Target, ribosome-binding factor A from a Gammaproteobacteria bacterium: MPKEFGRHERIAGSVQRGLAQLLSSEVNDPRVAGLTVTEVRVSSDCRHANVFVTKMTKATDQDIEDILEGIGRASGFLRSRLAKAMDLRRCPELHFEYDYNVQRASDLTALIDSVQPAEPESDG

Starting nanobody, numbered sequentially along the chain: QVQLQESGGGLVQAGGSLRLSCAASGRTLRDFNSGWFRKAPGKEREFVAAITRFGSNAYYADSVKGRFAFSRDNAKNTVYLQMNSLKPEDTAVYYCVARDQRGGVISEPDSYNYWGQGTQVTVSS

Backbone model:
Amino acid sequence: MPKEFGRHERIAGSVQRGLAQLLSSEVNDPRVAGLTVTEVRVSSDCRHANVFVTKMTKATDQDIEDILEGIGRASGFLRSRLAKAMDLRRCPELHFEYDYNVQRASDLTALIDSVQPAEPESDG
Amino acid sequence: QVQLQESGGGLVQAGGSLRLSCAASGRTLRDFNSGWFRKAPGKEREFVAAITRFGSNAYYADSVKGRFAFSRDNAKNTVYLQMNSLKPEDTAVYYCVARDQRGGVISEPDSYNYWGQGTQVTVSS
């Protein structure tokens, strides 16, 4: 397999793990509290990363606007910390999007659980 | 569906300014990631700027950072690209783009499913 084919996927994994750690331990903005990184996609030239985030609780449109404002303000800090932690010559620029699919899937799961006796297995 | 209409292109001297507009019809741009790409002769389509849905901060290509400013006016269902300190290498057709689906990286043209017709910007020396 060519090196370039898999490089952006490796960087995406490293960014996802690094952001999960940083968001849990180093960002103080209450609007960003409780965010989960659900996916990271990195461009083929490795210069840009789309970072999908969600809260595990219901969020209104206003909540989502506040979340994206807060994490947008932190993006320079987060990119700087990632570059250090990952020892990258060039860390991708981070672009944050809210992941609506997790909230929709969570709503559907809650409906299914309300009609089923069996407890679902915990997801990691 | 959404239709995008660019305007504001033209001929300008180096160091000058232009403001591009992109009016949307059919649906509100609040529901979309939106942005600008450009294509110069002999070059591939190049990312210029974008904003994510509900986001308040725009993202810029390194080549335009500090010179271009993206803004959104929800009341007019319009986005703008203020282009300052223009250089001859900014000469291109500028396209307004939008995406309403979870997709790829905002800097990649294939991640956008709605495109305007383009407006020509020509920067003379």

All structures and binding changes were computed rather than measured.

## Design 1: L29→I and S56→R

Binder L29 in CDR1 had no stable target contact, and S56 in CDR2 only grazed target E69. With both mutations, predicted association was favored over the starting sequence. I29 remained unengaged, while R56 packed against target E65 and formed salt bridges with E65 and D66. Pairing with this acidic helix probably explained the gain, although neither mutation was tested alone. This design became the parent sequence.

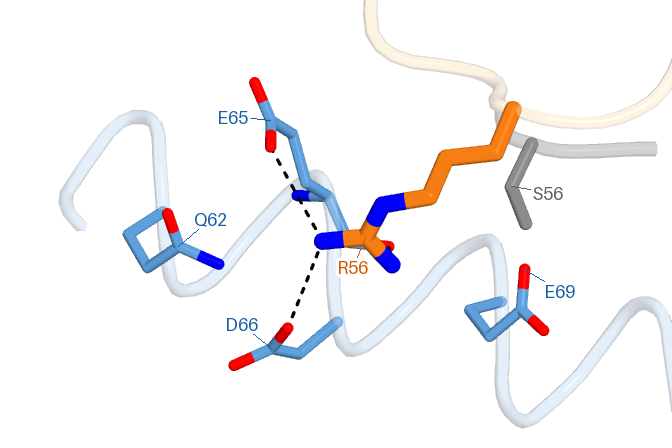
S56→R near target Q62, E65, D66 and E69, with the old side chain gray, the new one orange and target residues blue. Dashes in these pictures mark polar contacts in a single prediction; the text goes by what most predictions agree on, which may be fewer bonds.

## Design 2: R30→K

Binder R30 in CDR1 formed a salt bridge with target D61. The predicted effect of R30→K was neither stronger nor weaker binding. K30 made no lasting contact, suggesting that the bridge contributed little. The parent sequence was kept.

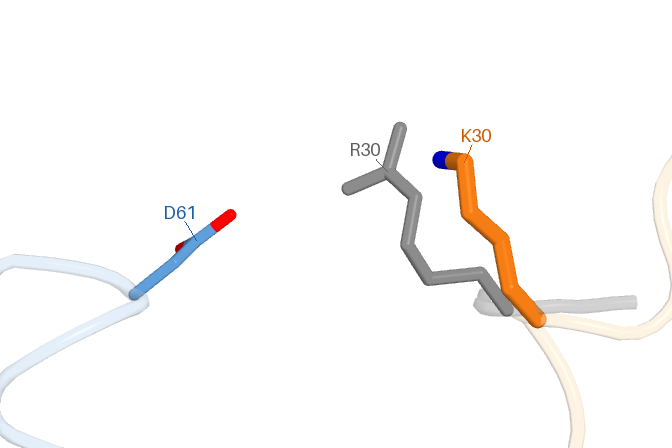
R30→K beside target D61.

## Design 3: G55→E and G103→V

Binder G55 in CDR2 brushed target L68, and the G103 backbone in CDR3 hydrogen-bonded to target R41. The pair was flagged for a large predicted affinity loss and dropped. The binder could not be placed reliably. Replacing glycine may have crowded or strained a loop, but neither mutation could be singled out.

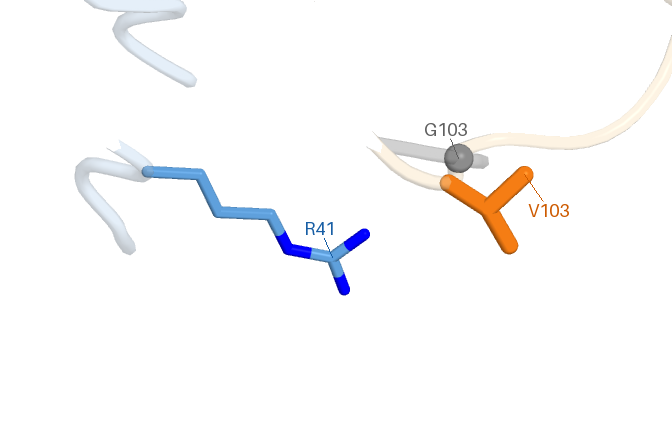
G103→V beside target R41.

## Design 4: V105→E

Binder V105 in CDR3 nestled against target R41, V42, S43 and H48. Compared with the parent sequence, V105→E was predicted to reduce affinity sharply and was rejected. No dependable binding geometry emerged, possibly because glutamate was too long or too costly to bury.

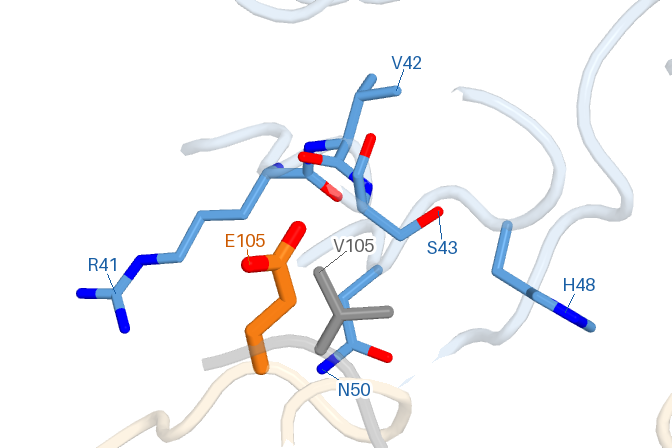
V105→E among target R41, V42, S43, H48 and N50.

## Design 5: V105→F

The same valine, lying against target R41 to S43 and H48, was changed to phenylalanine. The modelled binder held the target far less firmly, so valine stayed. The complex was again uncertain. Because phenylalanine is also hydrophobic, the result suggested a size limit.

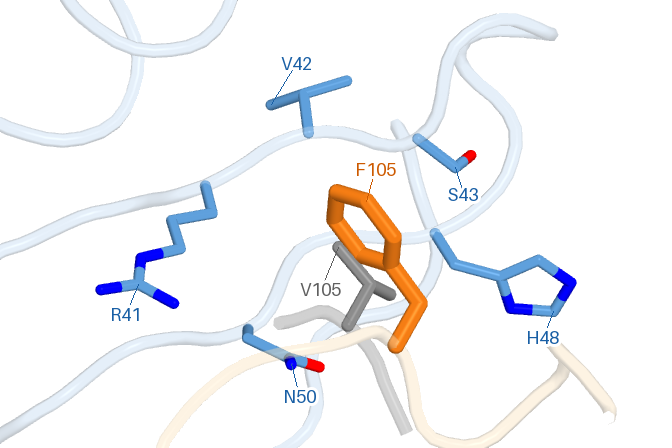
V105→F among target R41, V42, S43, H48 and N50.

## Design 6: T52→V

Binder T52 in CDR2 hydrogen-bonded to the target F96 backbone and rested on target E97. Grafting T52→V onto the parent sequence improved its predicted grip, and the mutation was carried forward. V52 kept the packing without the hydrogen bond. A similarly shaped nonpolar residue may have avoided the cost of stripping water from a hydroxyl.

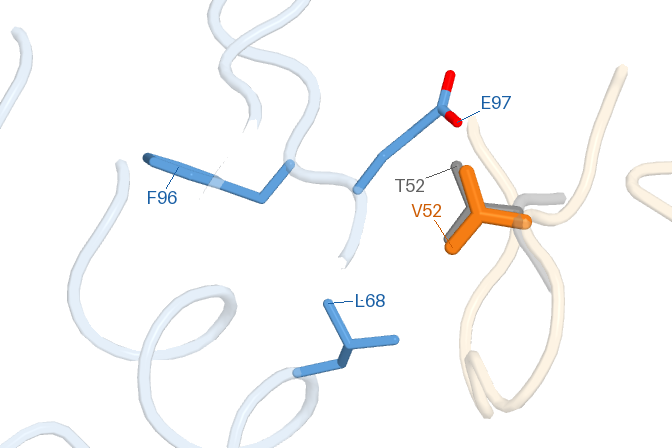
T52→V near target L68, F96 and E97.

## Design 7: R99→H

Binder R99 in CDR3 formed a salt bridge with target E97. For the binder carrying R99→H, computed association was on par with the parent sequence, which was retained. H99 had no persistent target contact, so this bridge appeared dispensable.

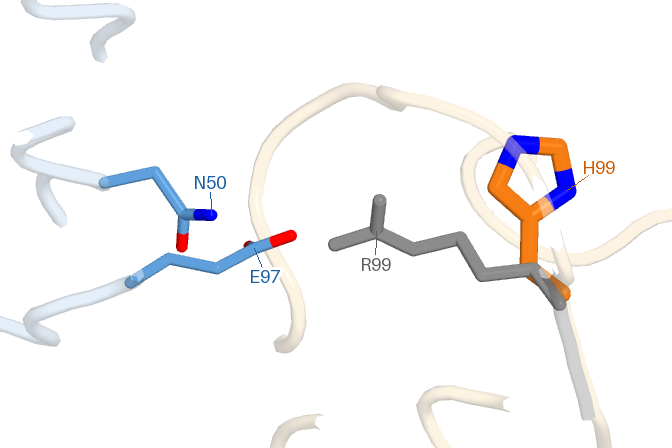
R99→H near target N50 and E97.

## Design 8: I106→D

Binder I106 in CDR3 packed against target H95, and its backbone hydrogen-bonded to target N50. The expected effect of I106→D was much weaker binding, and it was discarded. No trustworthy arrangement of the complex was found. A short, charged side chain probably could not replace the hydrophobic packing.

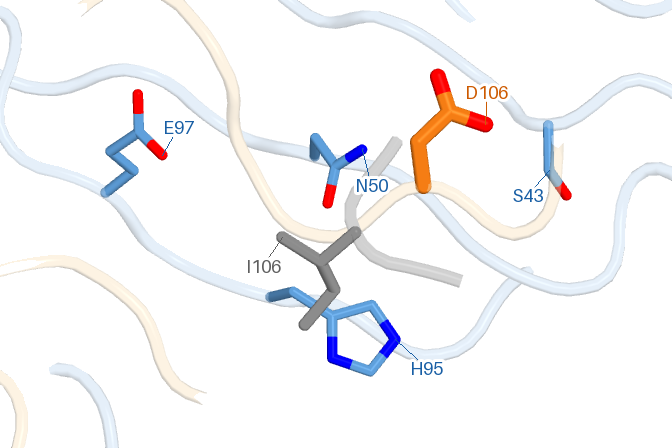
I106→D near target S43, N50, H95 and E97.

## Design 9: R56→D

In the model of the current parent sequence, binder R56 only skimmed target E69. R56→D was flagged for a large predicted affinity loss and was not kept. D56 found no steady partner, and binder N57 lost its hydrogen bond to target E69. Repulsion from the acidic helix was a plausible cause.

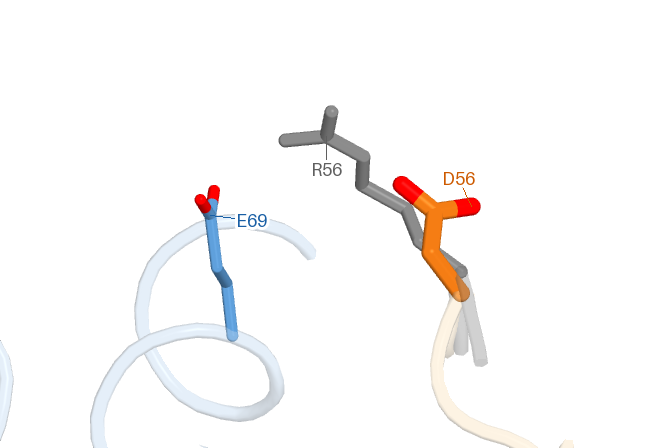
R56→D beside target E69.

## Design 10: Y59→R

Binder Y59 in CDR2 lay against target H95 and hydrogen-bonded to the target F96 backbone. Y59→R was predicted to reduce affinity, so tyrosine stayed. R59 packed against and hydrogen-bonded to target H48 and H95, and binder R102 gained a hydrogen bond to target T38. These apparently did not offset losing the F96 bond and the links from binder N57 and K65 to target E69 and E93, respectively.

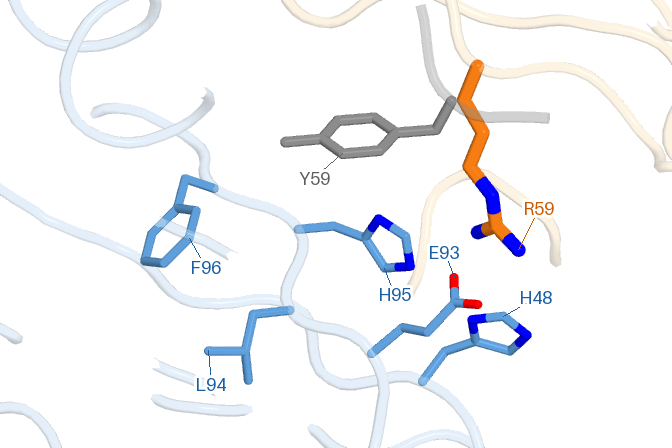
Y59→R near target H48 and E93 to F96.

## Design 11: V52→Y and F54→K

Binder V52 touched target E97, while F54 in CDR2 covered target D61, I64, E65 and Y100. With both mutations, the modelled binder held the target far less firmly, and neither was kept. Y52 contacted target N50, H95 and E97, hydrogen-bonding to N50. K54 formed a salt bridge with target D61 but left E65 and Y100, and binder Y59 lost its bond to target F96. Crowding at 52, lost aromatic packing at 54, or both could have been responsible.

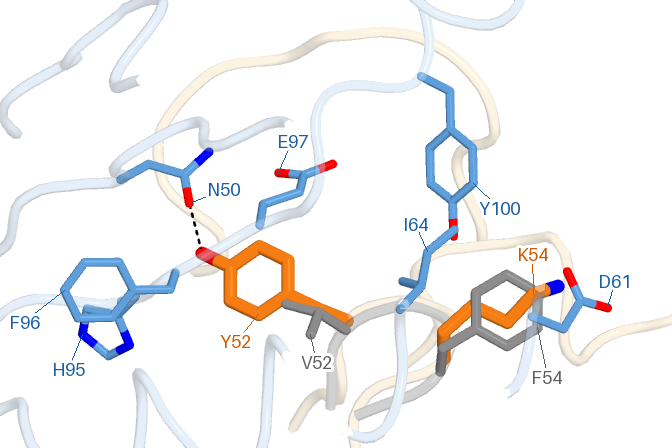
V52→Y and F54→K near target N50, D61, I64, H95, E97 and Y100.

## Design 12: V52→L

Binder V52, resting on target E97, was next mutated alone. Grafting V52→L onto the parent sequence greatly loosened its predicted grip, so valine remained. L52 still touched E97, but binder N57 lost its hydrogen bond to target E69. The larger side chain may have displaced CDR2.

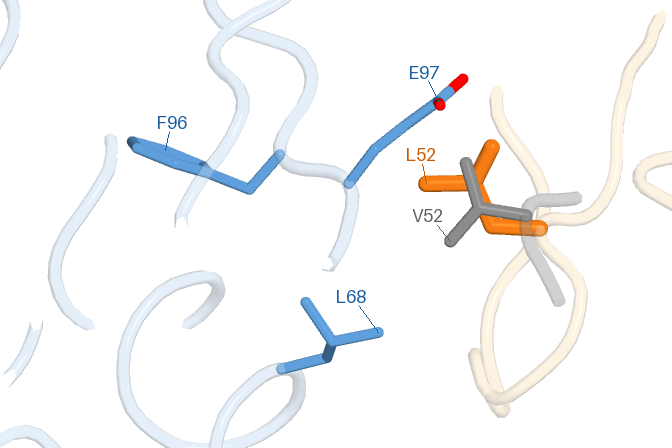
V52→L near target L68, F96 and E97.

## Design 13: I106→L

Binder I106 contacted target H95 and, through its backbone, target N50. With I106→L, predicted association was favored over the parent sequence, and the mutation was adopted. L106 kept both contacts, and neighboring binder S107 gained a hydrogen bond to target H48. Leucine's different branching may have let the loop settle better.

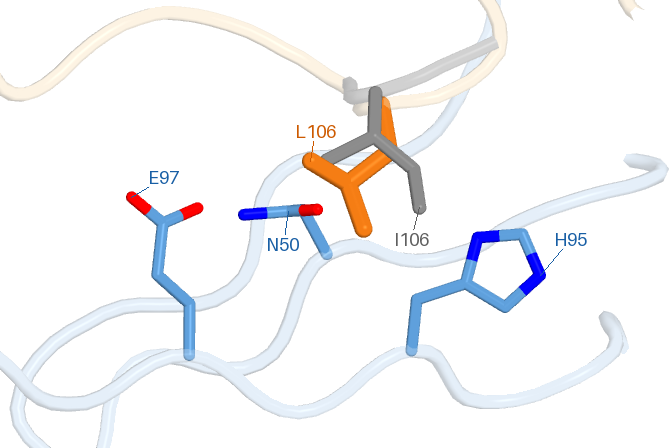
I106→L near target N50, H95 and E97.

## Design 14: G103→E

The binder G103 backbone hydrogen-bonded to target R41. G103→E was expected to make binding neither stronger nor weaker and was not adopted. E103 only grazed R41, and binder V105 left target H48. New packing of binder L106 on target E97 and a hydrogen bond from binder E108 to target S44 may have compensated.

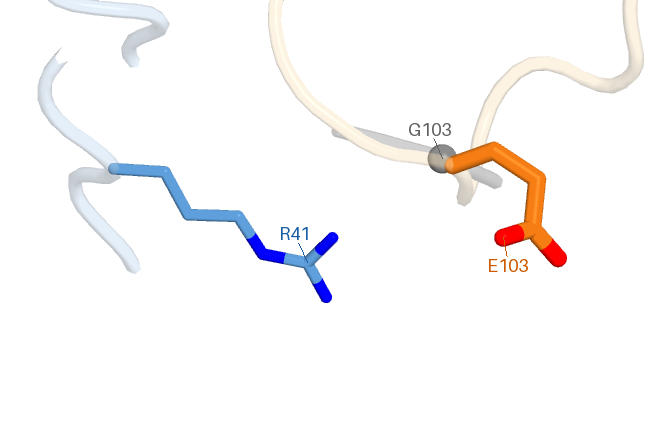
G103→E beside target R41.

## Design 15: L106→F

Binder L106 sat against target H95, with a backbone hydrogen bond to target N50. L106→F was flagged for a large computed affinity loss and rejected. F106 kept those contacts and added packing on N50, but binder S107 lost both its hydrogen bond and its packing with target H48. The ring probably pushed this neighbor out of place.

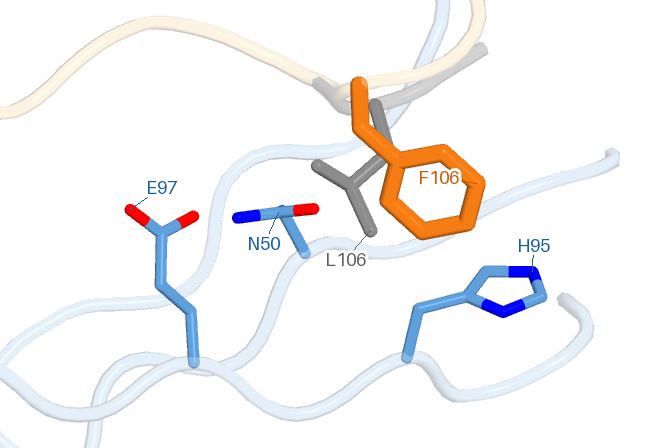
L106→F near target N50, H95 and E97.

## Design 16: G104→M

Binder G104 in CDR3 lightly touched target R41 and N50. G104→M was predicted to preserve affinity, and the parent sequence stood. M104 packed against R41, a gain perhaps cancelled by lost contacts from binder R99, G103 and V105 to target E97, R41 and V42, respectively.

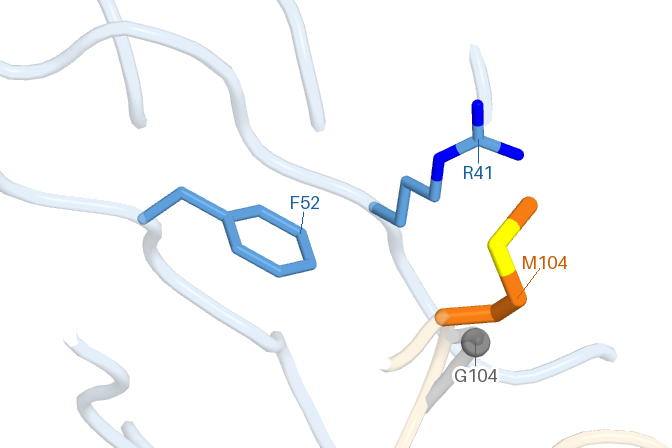
G104→M near target R41 and F52.

## Design 17: R30→K and R56→K

Binder R30 formed a salt bridge with target E65, as did R56 with target E65 and D66. With both lysines, the modelled binder held the target about as firmly, and the arginines were kept. K30 disengaged, while K56 paired with target E69. Positive charge near this helix seemed more important than the exact partner.

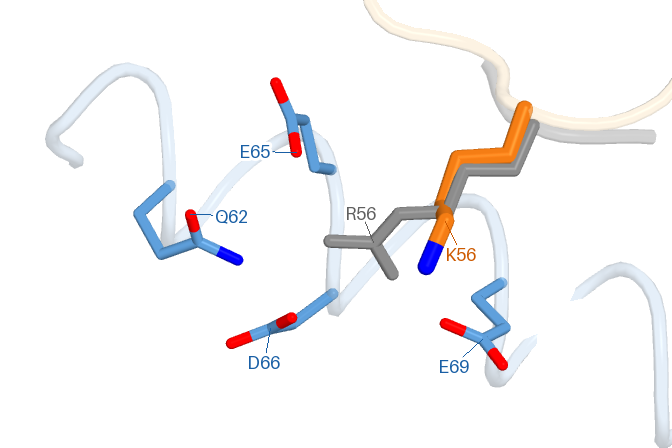
R56→K near target Q62, E65, D66 and E69.

## Design 18: R53→Q and S107→T

Binder R53 in CDR2 leaned on target Y100, and S107 in CDR3 packed against and hydrogen-bonded to target H48. Adding both mutations to the parent sequence loosened its predicted grip, and they were dropped. Q53 barely reached target L68 and Y100, T107 kept its packing but lost the hydrogen bond, and binder V105 left H48. Either mutation could have caused the decline.

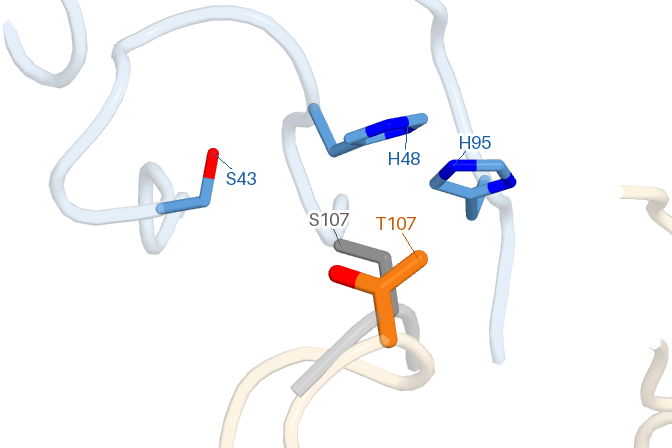
S107→T near target S43, H48 and H95.

## Final sequence and target preferences

Design 13, carrying L29→I, T52→V, S56→R and I106→L, was the best overall. It had a confidently modelled interface and was predicted to bind far better than the starting nanobody.

Final sequence: QVQLQESGGGLVQAGGSLRLSCAASGRTIRDFNSGWFRKAPGKEREFVAAIVRFGRNAYYADSVKGRFAFSRDNAKNTVYLQMNSLKPEDTAVYYCVARDQRGGVLSEPDSYNYWGQGTQVTVSS

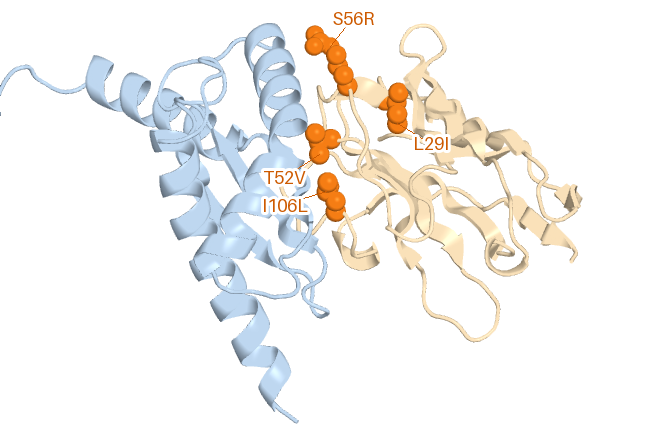
The final complex, with the target pale blue, the binder pale orange and mutated side chains as orange spheres.

CDR2 and CDR3 carried most of the interface. In CDR2, the predictions favored compact valine at 52, a positive residue at 56 facing the target's acidic helix, and tyrosine at 59 against target H95 and F96. They also supported keeping binder R53 and F54 against target Y100, although these were changed only alongside other mutations.

In CDR3, the predictions favored valine at 105 against target R41 to S43, leucine at 106 against target H95, and probably serine at 107 to hydrogen-bond with target H48. Binder R102 formed salt bridges with target E39 and D99 but was never varied.

Binder positions 30, 99, 103 and 104 each tolerated a substitution without predicted benefit. The predictions argued against negative charge at 56, 105 or 106, extra bulk at 52, 105 or 106, and G55→E combined with G103→V.